Student: The target is a GIY-YIG nuclease family protein from an unclassified Methyloligella, possibly just one domain of it. Its sequence is: MSGGWVYVLTNKPNGILYTGVTADLSRRVWQHRSGLSAYFTKRYSLNRLVWCEFHESIEAAIQKERNMKHWPRTWKVRLVLAMNPDWDDLYETINQ

The binder is a nanobody, and both chains are numbered sequentially, without an antibody scheme. It starts as: EVQLVESGGGLVQAGGSLRLSCVASGISIDRATMAWYRQPPGNERDWVATITVGITIYADSVKGRFTVSRDNAKNTLYLQMNSLEPEDTATYYCWDIYNDIWGQGTLVTVSS

Modelled complex:
């Protein structure tokens, strides 16, 4: 059973938030940064990876992503601040 | 019972090194999202570092000096602290972010 990632992109610290899910975090974020993603994320340059959570089951990751898309913004911001208070772009870390 | 226990704190001279341990019981730290925080005397708790699957990030004040690692066989999270400065004096806590479990802390005192 392959795992999956739930993740949050933004354009700037405390900016516009986009929640997604993928089996391959590095490639998915690369697609966003390369403009090869959905219109919304391309339109607003949502390419800074600021939060992610690994799940051992892709089905669990999909369910978490569905739940998070219905969360108030403040709950998503709280998750980001818990693990990444400085809003660092995590993309460089996952490629090293 | 789920528990995190920090150890390895103590008194060290500026420029020295310490390794802190955070031993988990009742949960696995494998692939967990864990953090180190510290509370300087008389101050609020400050973020030090976070580790999750494939990702480790550090506060700017400790970057290059501190390293987080985990040993899944011992169910232990480590904080290697090098080039310690008096400003690093604090009680250090480990935190399992998503289970919201904190350790009791271990005191690090850095003398000049």
């Amino acid at each position: 059973m392959s795992g999956g990632w739930v993740y949050v992109l933004t354009n700037k610290p405390n900016g516009i938030l986009y929640t997604g899910v993928t089996a391959d975090l590095s490639r998915r974020v690369w697609q966003h940064r390369s403009g090869l993603s959905a219109y919304f994320t391309k339109r607003y340059s949502l390419n800074r990876l600021v939060w992610c959570e690994f799940h051992e089951s892709i089905e669990a990751a999909i369910q978490k992503e569905r739940n998070m898309k219905h969360w108030p913004r403040t709950w998503k911001v709280r998750l980001v601040l818990a693990m990444n208070p400085d809003w660092d772009d995590l993309y460089e870390t996952i490629n090293q | 019972e789920v528990q995190l226990v920090e150890s390895g704190g103590g008194l060290v001279q500026a420029g020295g090194s310490l390794r802190l341990s955070c031993v988990a019981s009742g949960i696995s730290i494998d692939r967990a999202t864990m953090a180190w925080y510290r509370q300087p005397p008389g101050n609020e708790r400050d973020w030090v570092a976070t580790i999750t699957v494939g990702i480790t990030i550090y506060a700017d004040s400790v970057k290059g000096r501190f390293t987080v690692s985990r040993d899944n066989a011992k169910n232990t999270l480590y904080l290697q602290m090098n080039s310690l400065e008096p400003e690093d004096t604090a009680t250090y806590y480990c935190w399992d972010i998503y289970n919201d479990i904190w350790g009791q802390g271990t005191l690090v005192t850095v003398s000049s």

Where does it sit?

Tutor: On a largely hydrophobic site that includes the target's strand residues Trp5 and Phe54 and helical Ala82, Met83, Leu90 and Ile94, along with acidic Glu53, Glu56, Asp86 and Asp88. Every structure and outcome here is predicted, and none is measured. Each step edits the template, meaning the best design so far.

Student: What happens with the binder edits Thr50→Met and Val53→Ile, both in CDR2?

Tutor: The calculation strongly disfavors them and yields no reliable complex. Thr50 hydrogen-bonds to the backbone of target Met83, and Val53 rests against target Trp5 and Phe54. Methionine lacks threonine's hydroxyl, which may matter, but either edit could be responsible.

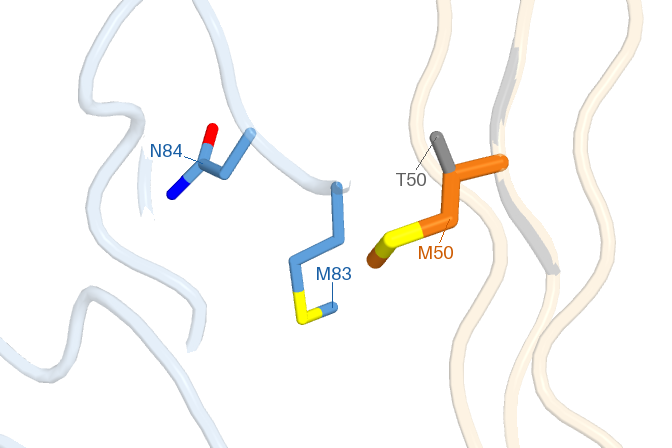
Thr50→Met is overlaid on the template's pose near target Met83 and Asn84, with the old side chain gray, the new one orange and target residues blue. Throughout, dashed lines are the polar contacts of just the one model drawn; the discussion ignores those that don't recur across predictions.

Student: And Thr33→Ser, Ile55→Leu and Tyr98→Asp?

Tutor: Predicted affinity decreases sharply, with no dependable pose. In the template, CDR1's Thr33 grazes target Met83, CDR2's Ile55 lies against target Leu90, Thr93 and Ile94, and CDR3's Tyr98 hydrogen-bonds to target Trp51 and touches Glu53. Aspartate might be repelled by that glutamate, though the edits can't be separated.

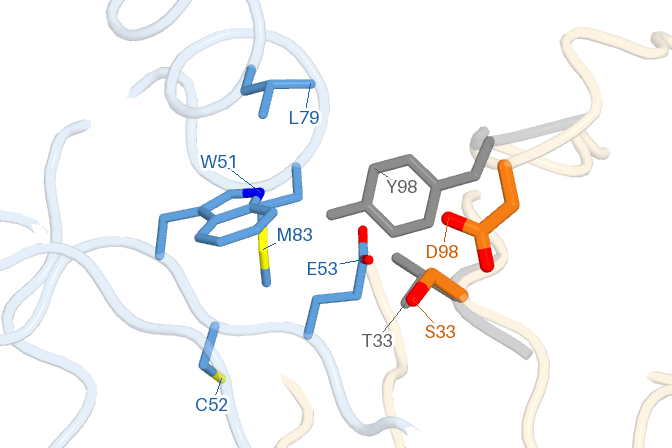
Tyr98→Asp and Thr33→Ser are overlaid on the template's pose near target Trp51, Glu53 and Met83.

Student: How about Arg31→Leu in CDR1 with Tyr58→Gly in CDR2?

Tutor: This design is more likely to bind, by the model, and becomes the template. Leu31 gives up arginine's salt bridge to target Glu56 but still contacts it and Phe54, whose ring should suit a hydrophobic neighbor. Position 58 only skims target Asp88, before and after. Elsewhere, binder Lys63 gains a salt bridge to Asp88, binder Asp60 comes near that like charge, and Tyr98 loses touch with target Glu53. Neither edit can take sole credit.

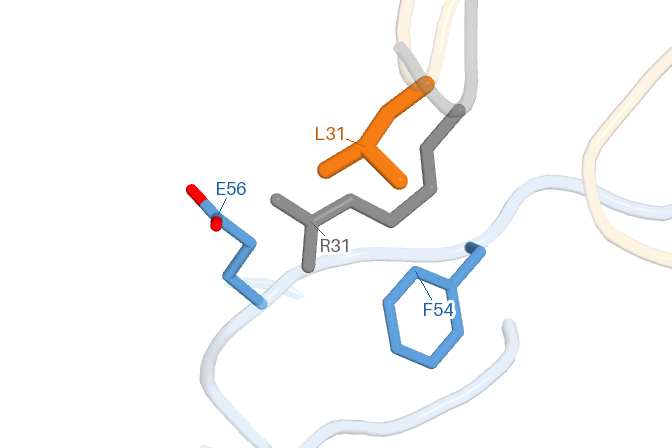
Arg31→Leu is shown beside target Phe54 and Glu56.

Student: What about Leu31→Trp, Val53→Leu and Gly54→Val?

Tutor: They are heavily disfavored by the calculation, which finds no convincing pose. Leu31 and Val53 both touch target Phe54, while binder Gly54 in CDR2 brushes target Thr93 and Ile94. Enlarging all three together may crowd the interface.

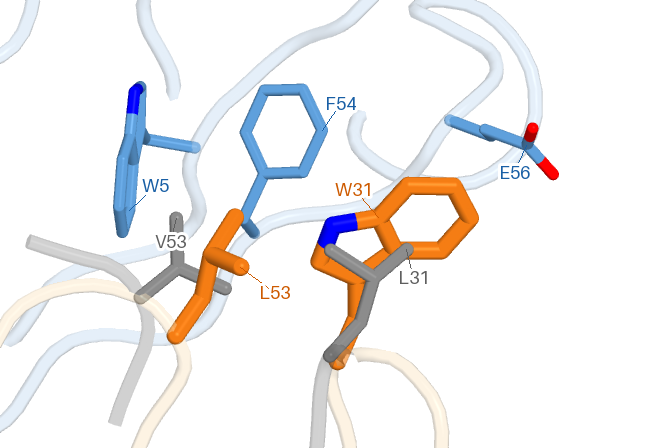
Val53→Leu and Leu31→Trp are shown with target Trp5, Phe54 and Glu56.

Student: Suppose the step is Gly54→Asn, Ile55→Leu and Tyr98→Lys.

Tutor: Predicted affinity decreases steeply, and the placement becomes uncertain. Gly54 makes little contact, but the template's Ile55 nestles among target Cys52, Leu90, Thr93 and Ile94, and Tyr98 meets target Trp51 and Leu79. Leucine at 55 has now appeared in two large losses, so isoleucine's branching may matter, although both steps also remove Tyr98.

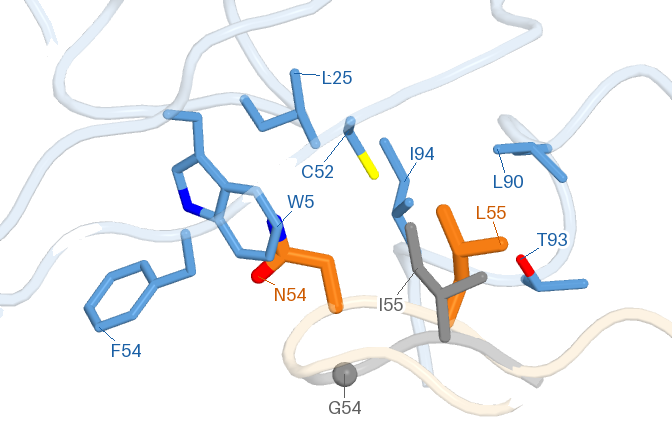
Ile55→Leu and Gly54→Asn are overlaid on the template's pose near target Cys52, Leu90, Thr93 and Ile94.

Student: And the aromatic set Thr33→Tyr, Ile57→Phe and Tyr98→Phe?

Tutor: By the model, binding is far less likely, and no trustworthy complex emerges. Rings replace Thr33, beside target Met83, and CDR2's Ile57, which leans on target Asn84 and Leu90. They may not fit there. Phe98 also lacks tyrosine's hydroxyl, but its share of the loss is unknown.

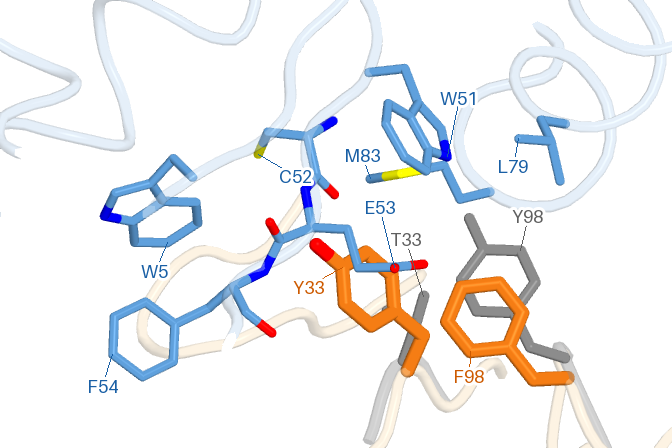
Tyr98→Phe and Thr33→Tyr are overlaid on the template's pose near target Trp51, Leu79 and Met83.

Student: What comes of Leu31→Ser, Gly58→Arg and Tyr98→Asn?

Tutor: Predicted affinity increases, and all three pass into the template. Asn98 trades tyrosine's contacts with target Trp51 and Leu79 for a hydrogen bond to target Glu53, a natural partner for a neutral amide. Binder framework Tyr37 gains a hydrogen bond to the backbone of target Ala82. Ser31 only grazes target Phe54 and Glu56, and Arg58 hardly reaches target Asp88, which loses both its Lys63 salt bridge and its unfavorable neighbor Asp60. The new hydrogen bonds plausibly help, but no edit is isolated.

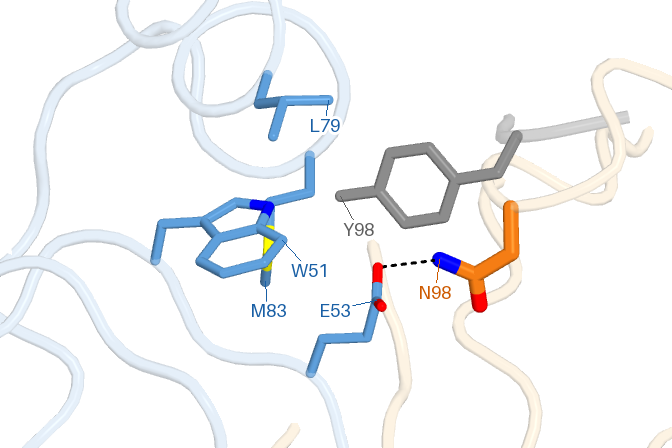
Tyr98→Asn is shown with target Trp51, Glu53, Leu79 and Met83.

Student: How do Thr50→Trp, Thr52→Val and Val53→Ser fare, all in CDR2?

Tutor: The calculation disfavors them by a wide margin and cannot place the binder reliably. Thr52 only brushes target Cys52, so the other edits seem likelier causes. Tryptophan removes the hydroxyl beside target Met83, and serine offers target Trp5 and Phe54 less hydrophobic surface than valine.

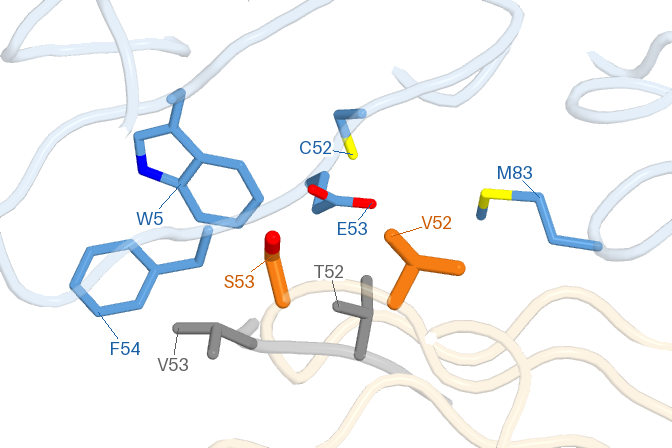
Val53→Ser and Thr52→Val are overlaid on the template's pose near target Trp5, Cys52 and Phe54.

Student: And Ser31→Thr, Gly54→Ser and Ile57→Ala?

Tutor: This variant is much less likely to bind, by the model, and has no credible pose. Ser31 contributes little contact, while this template's Gly54 makes a backbone-to-backbone hydrogen bond with target Asn95. Alanine at 57 would probably leave a gap against target Asn84 and Leu90, though that is only one candidate explanation.

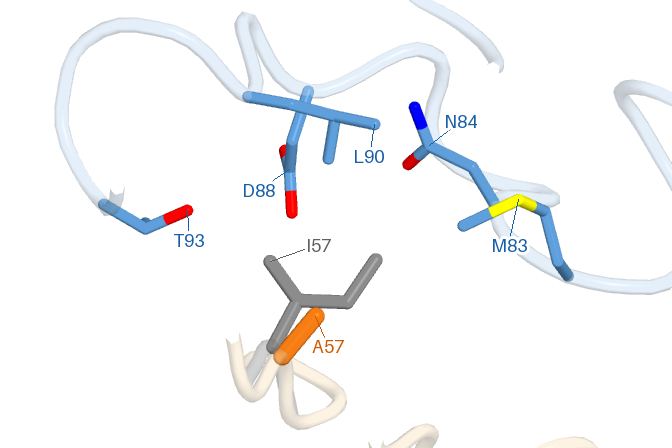
Ile57→Ala is overlaid on the template's pose near target Met83, Asn84 and Leu90.

Student: What about Val53→Phe with Gly54→Asn?

Tutor: Predicted affinity is essentially unchanged, so the template stays. Phe53 contacts target Trp5 and Phe54 as valine does, while Asn54 loses the bond to target Asn95. Binder Ile55 exchanges target Leu90 for Trp5 and Thr93, and binder Ile57 picks up target Met83. So position 53 can hold a larger residue, and glycine at 54 is dispensable, at least in this pairing.

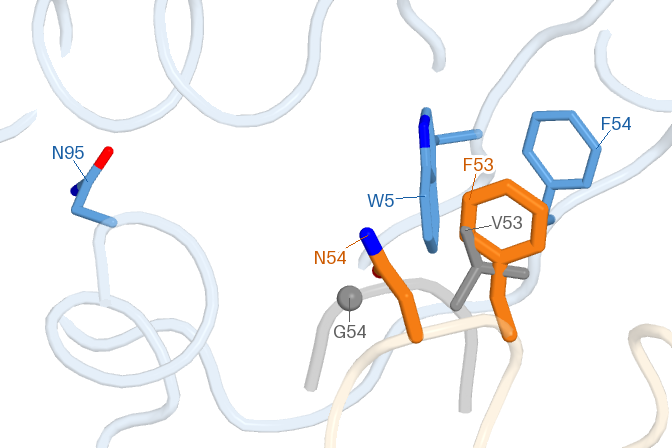
Val53→Phe and Gly54→Asn are shown with target Trp5, Phe54 and Asn95.

Student: And Ser31→Asp with Thr56→Trp?

Tutor: Predicted affinity decreases greatly. Asp31 contacts target Phe54 but puts a negative charge near target Glu56, and binder Tyr37 loses its bond to target Ala82. Trp56 in CDR2 only skims target Thr93, as threonine does. Repulsion is a reasonable suspect, though the tryptophan isn't cleared.

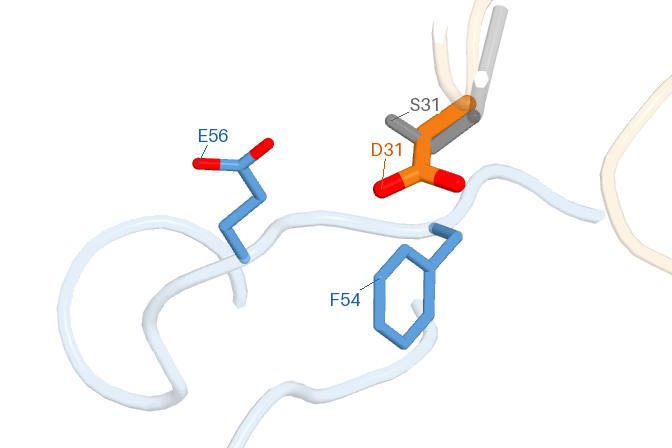
Ser31→Asp is shown beside target Phe54 and Glu56.

Student: What happens with Ser28→Thr, Ser31→Leu and Arg58→Gly?

Tutor: The calculation favors them, giving a new template. Leu31 restores close contact with target Phe54 and Glu56, the likeliest source of the gain. Position 28 in CDR1 has no lasting contact either way, and 58 remains at the fringe of target Asp88. Reversing the earlier Ser31 and Arg58 edits also hints that Asn98 was the useful part of that step.

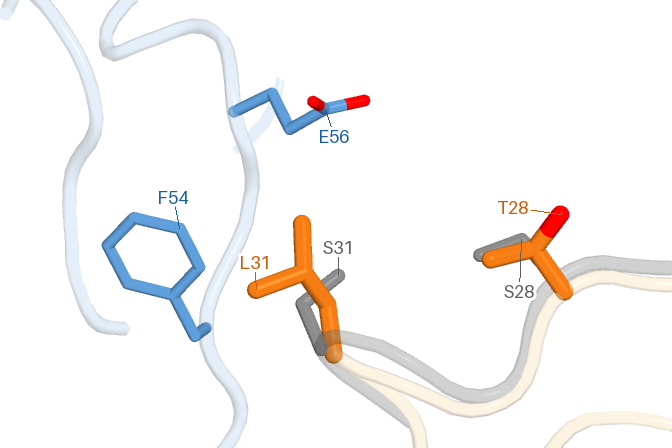
Ser31→Leu and Ser28→Thr are shown with target Phe54 and Glu56.

Student: How about Val53→Trp and Ala59→Asp?

Tutor: Binding becomes far less likely, by the model, with no well-supported pose. Tryptophan may exceed the room by target Trp5 and Phe54, even though phenylalanine fits. Alternatively, CDR2's Ala59 sits at the edge of target Asp86, which could repel an aspartate.

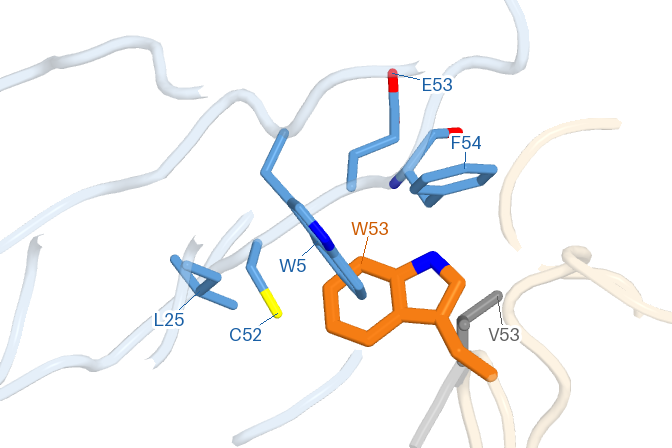
Val53→Trp is overlaid on the template's pose near target Trp5, Cys52 and Phe54.

Student: And Thr50→Ser with Ile57→Ala?

Tutor: The pair is strongly disfavored by the calculation, which leaves the pose in doubt. Serine keeps a hydroxyl but lacks threonine's methyl beside target Met83, and alanine is probably too short for target Asn84 and Leu90. Lost packing at either position could explain it.

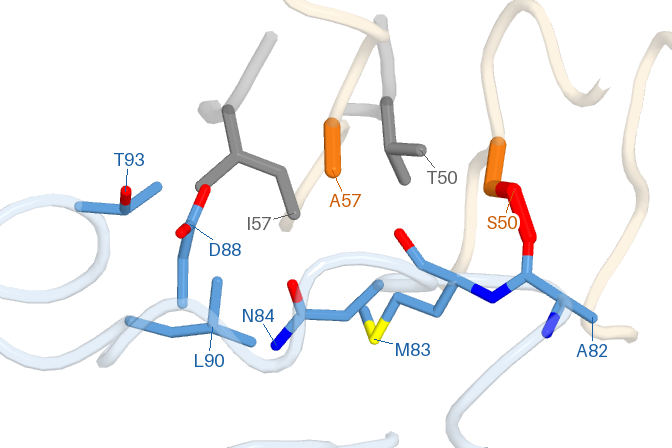
Thr50→Ser and Ile57→Ala are shown with target Met83, Asn84 and Leu90.

Student: What of Leu31→His and Ile55→Arg?

Tutor: Predicted affinity decreases markedly, and no reliable arrangement appears. Histidine replaces leucine against target Phe54 and Glu56, while arginine brings a charge to where Ile55 meets target Leu90 and Ile94. That hydrophobic patch seems a poor home for it, but histidine may contribute too.

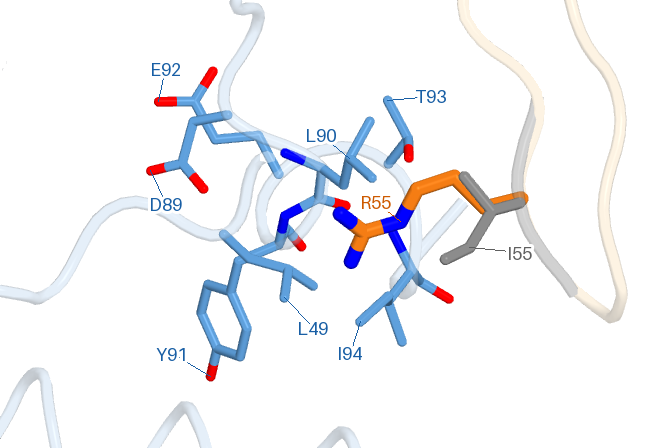
Ile55→Arg is overlaid on the template's pose near target Leu90, Thr93 and Ile94.

Student: And Thr50→Ile with Gly58→Ala?

Tutor: The model makes this design much less likely to bind and offers no firm pose. Isoleucine is branched like threonine, but its side chain cannot hydrogen-bond to the backbone of target Met83. Position 58, barely reaching target Asp88, has already accommodated tyrosine and arginine, so suspicion falls mainly on Ile50.

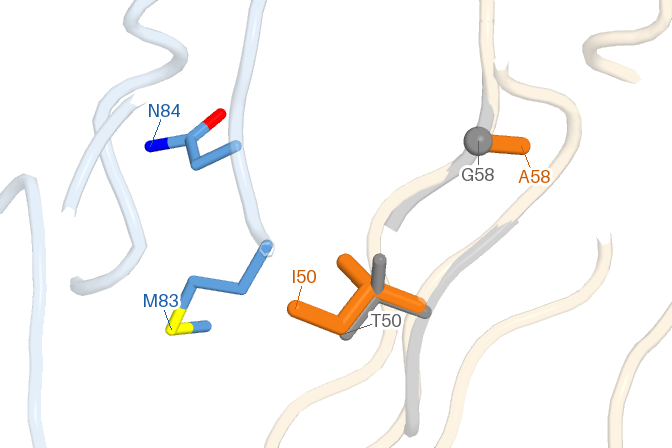
Thr50→Ile and Gly58→Ala are shown with target Met83 and Asn84.

Student: Which design comes out best overall?

Tutor: The one carrying Ser28→Thr, Arg31→Leu, Tyr58→Gly and Tyr98→Asn. It is far more likely to bind than the start, by the model, although confidence in its interface is only moderate. Its sequence is: EVQLVESGGGLVQAGGSLRLSCVASGITIDLATMAWYRQPPGNERDWVATITVGITIGADSVKGRFTVSRDNAKNTLYLQMNSLEPEDTATYYCWDINNDIWGQGTLVTVSS

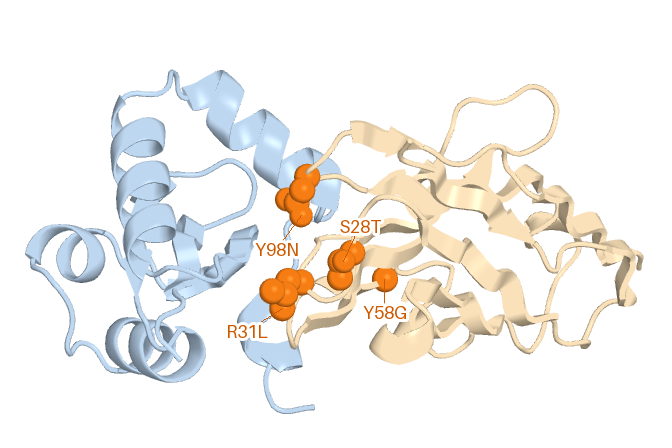
The whole final complex is shown with the target pale blue, the binder pale orange and side chains that differ from the start as orange spheres.

Student: So what does this target want from a binder?

Tutor: The predictions favor hydrophobic packing secured by a few hydrogen bonds. Around target Ala82 and Met83, binder Thr50 and Tyr37 bond to the backbone, while Thr33, Trp95 and Ile97 supply packing. Binder Ile55 and Ile57 cover the target's Leu90 patch, and Trp47 meets target Pro85 and Asp86. Target Trp5 and Phe54 take valine at binder position 53, or phenylalanine when paired with Asn54, and Phe54 also suits leucine at 31. Along the acidic edge, binder Asn98 bonds to target Glu53 and Lys63 pairs with target Asp88.

The predictions argue against replacing binder Thr50, Ile55 or Ile57, and against adding acidic side chains near target Glu53, Glu56 or Asp86. Every such variant fares far worse, but each carries other edits, so these cautions remain inferences.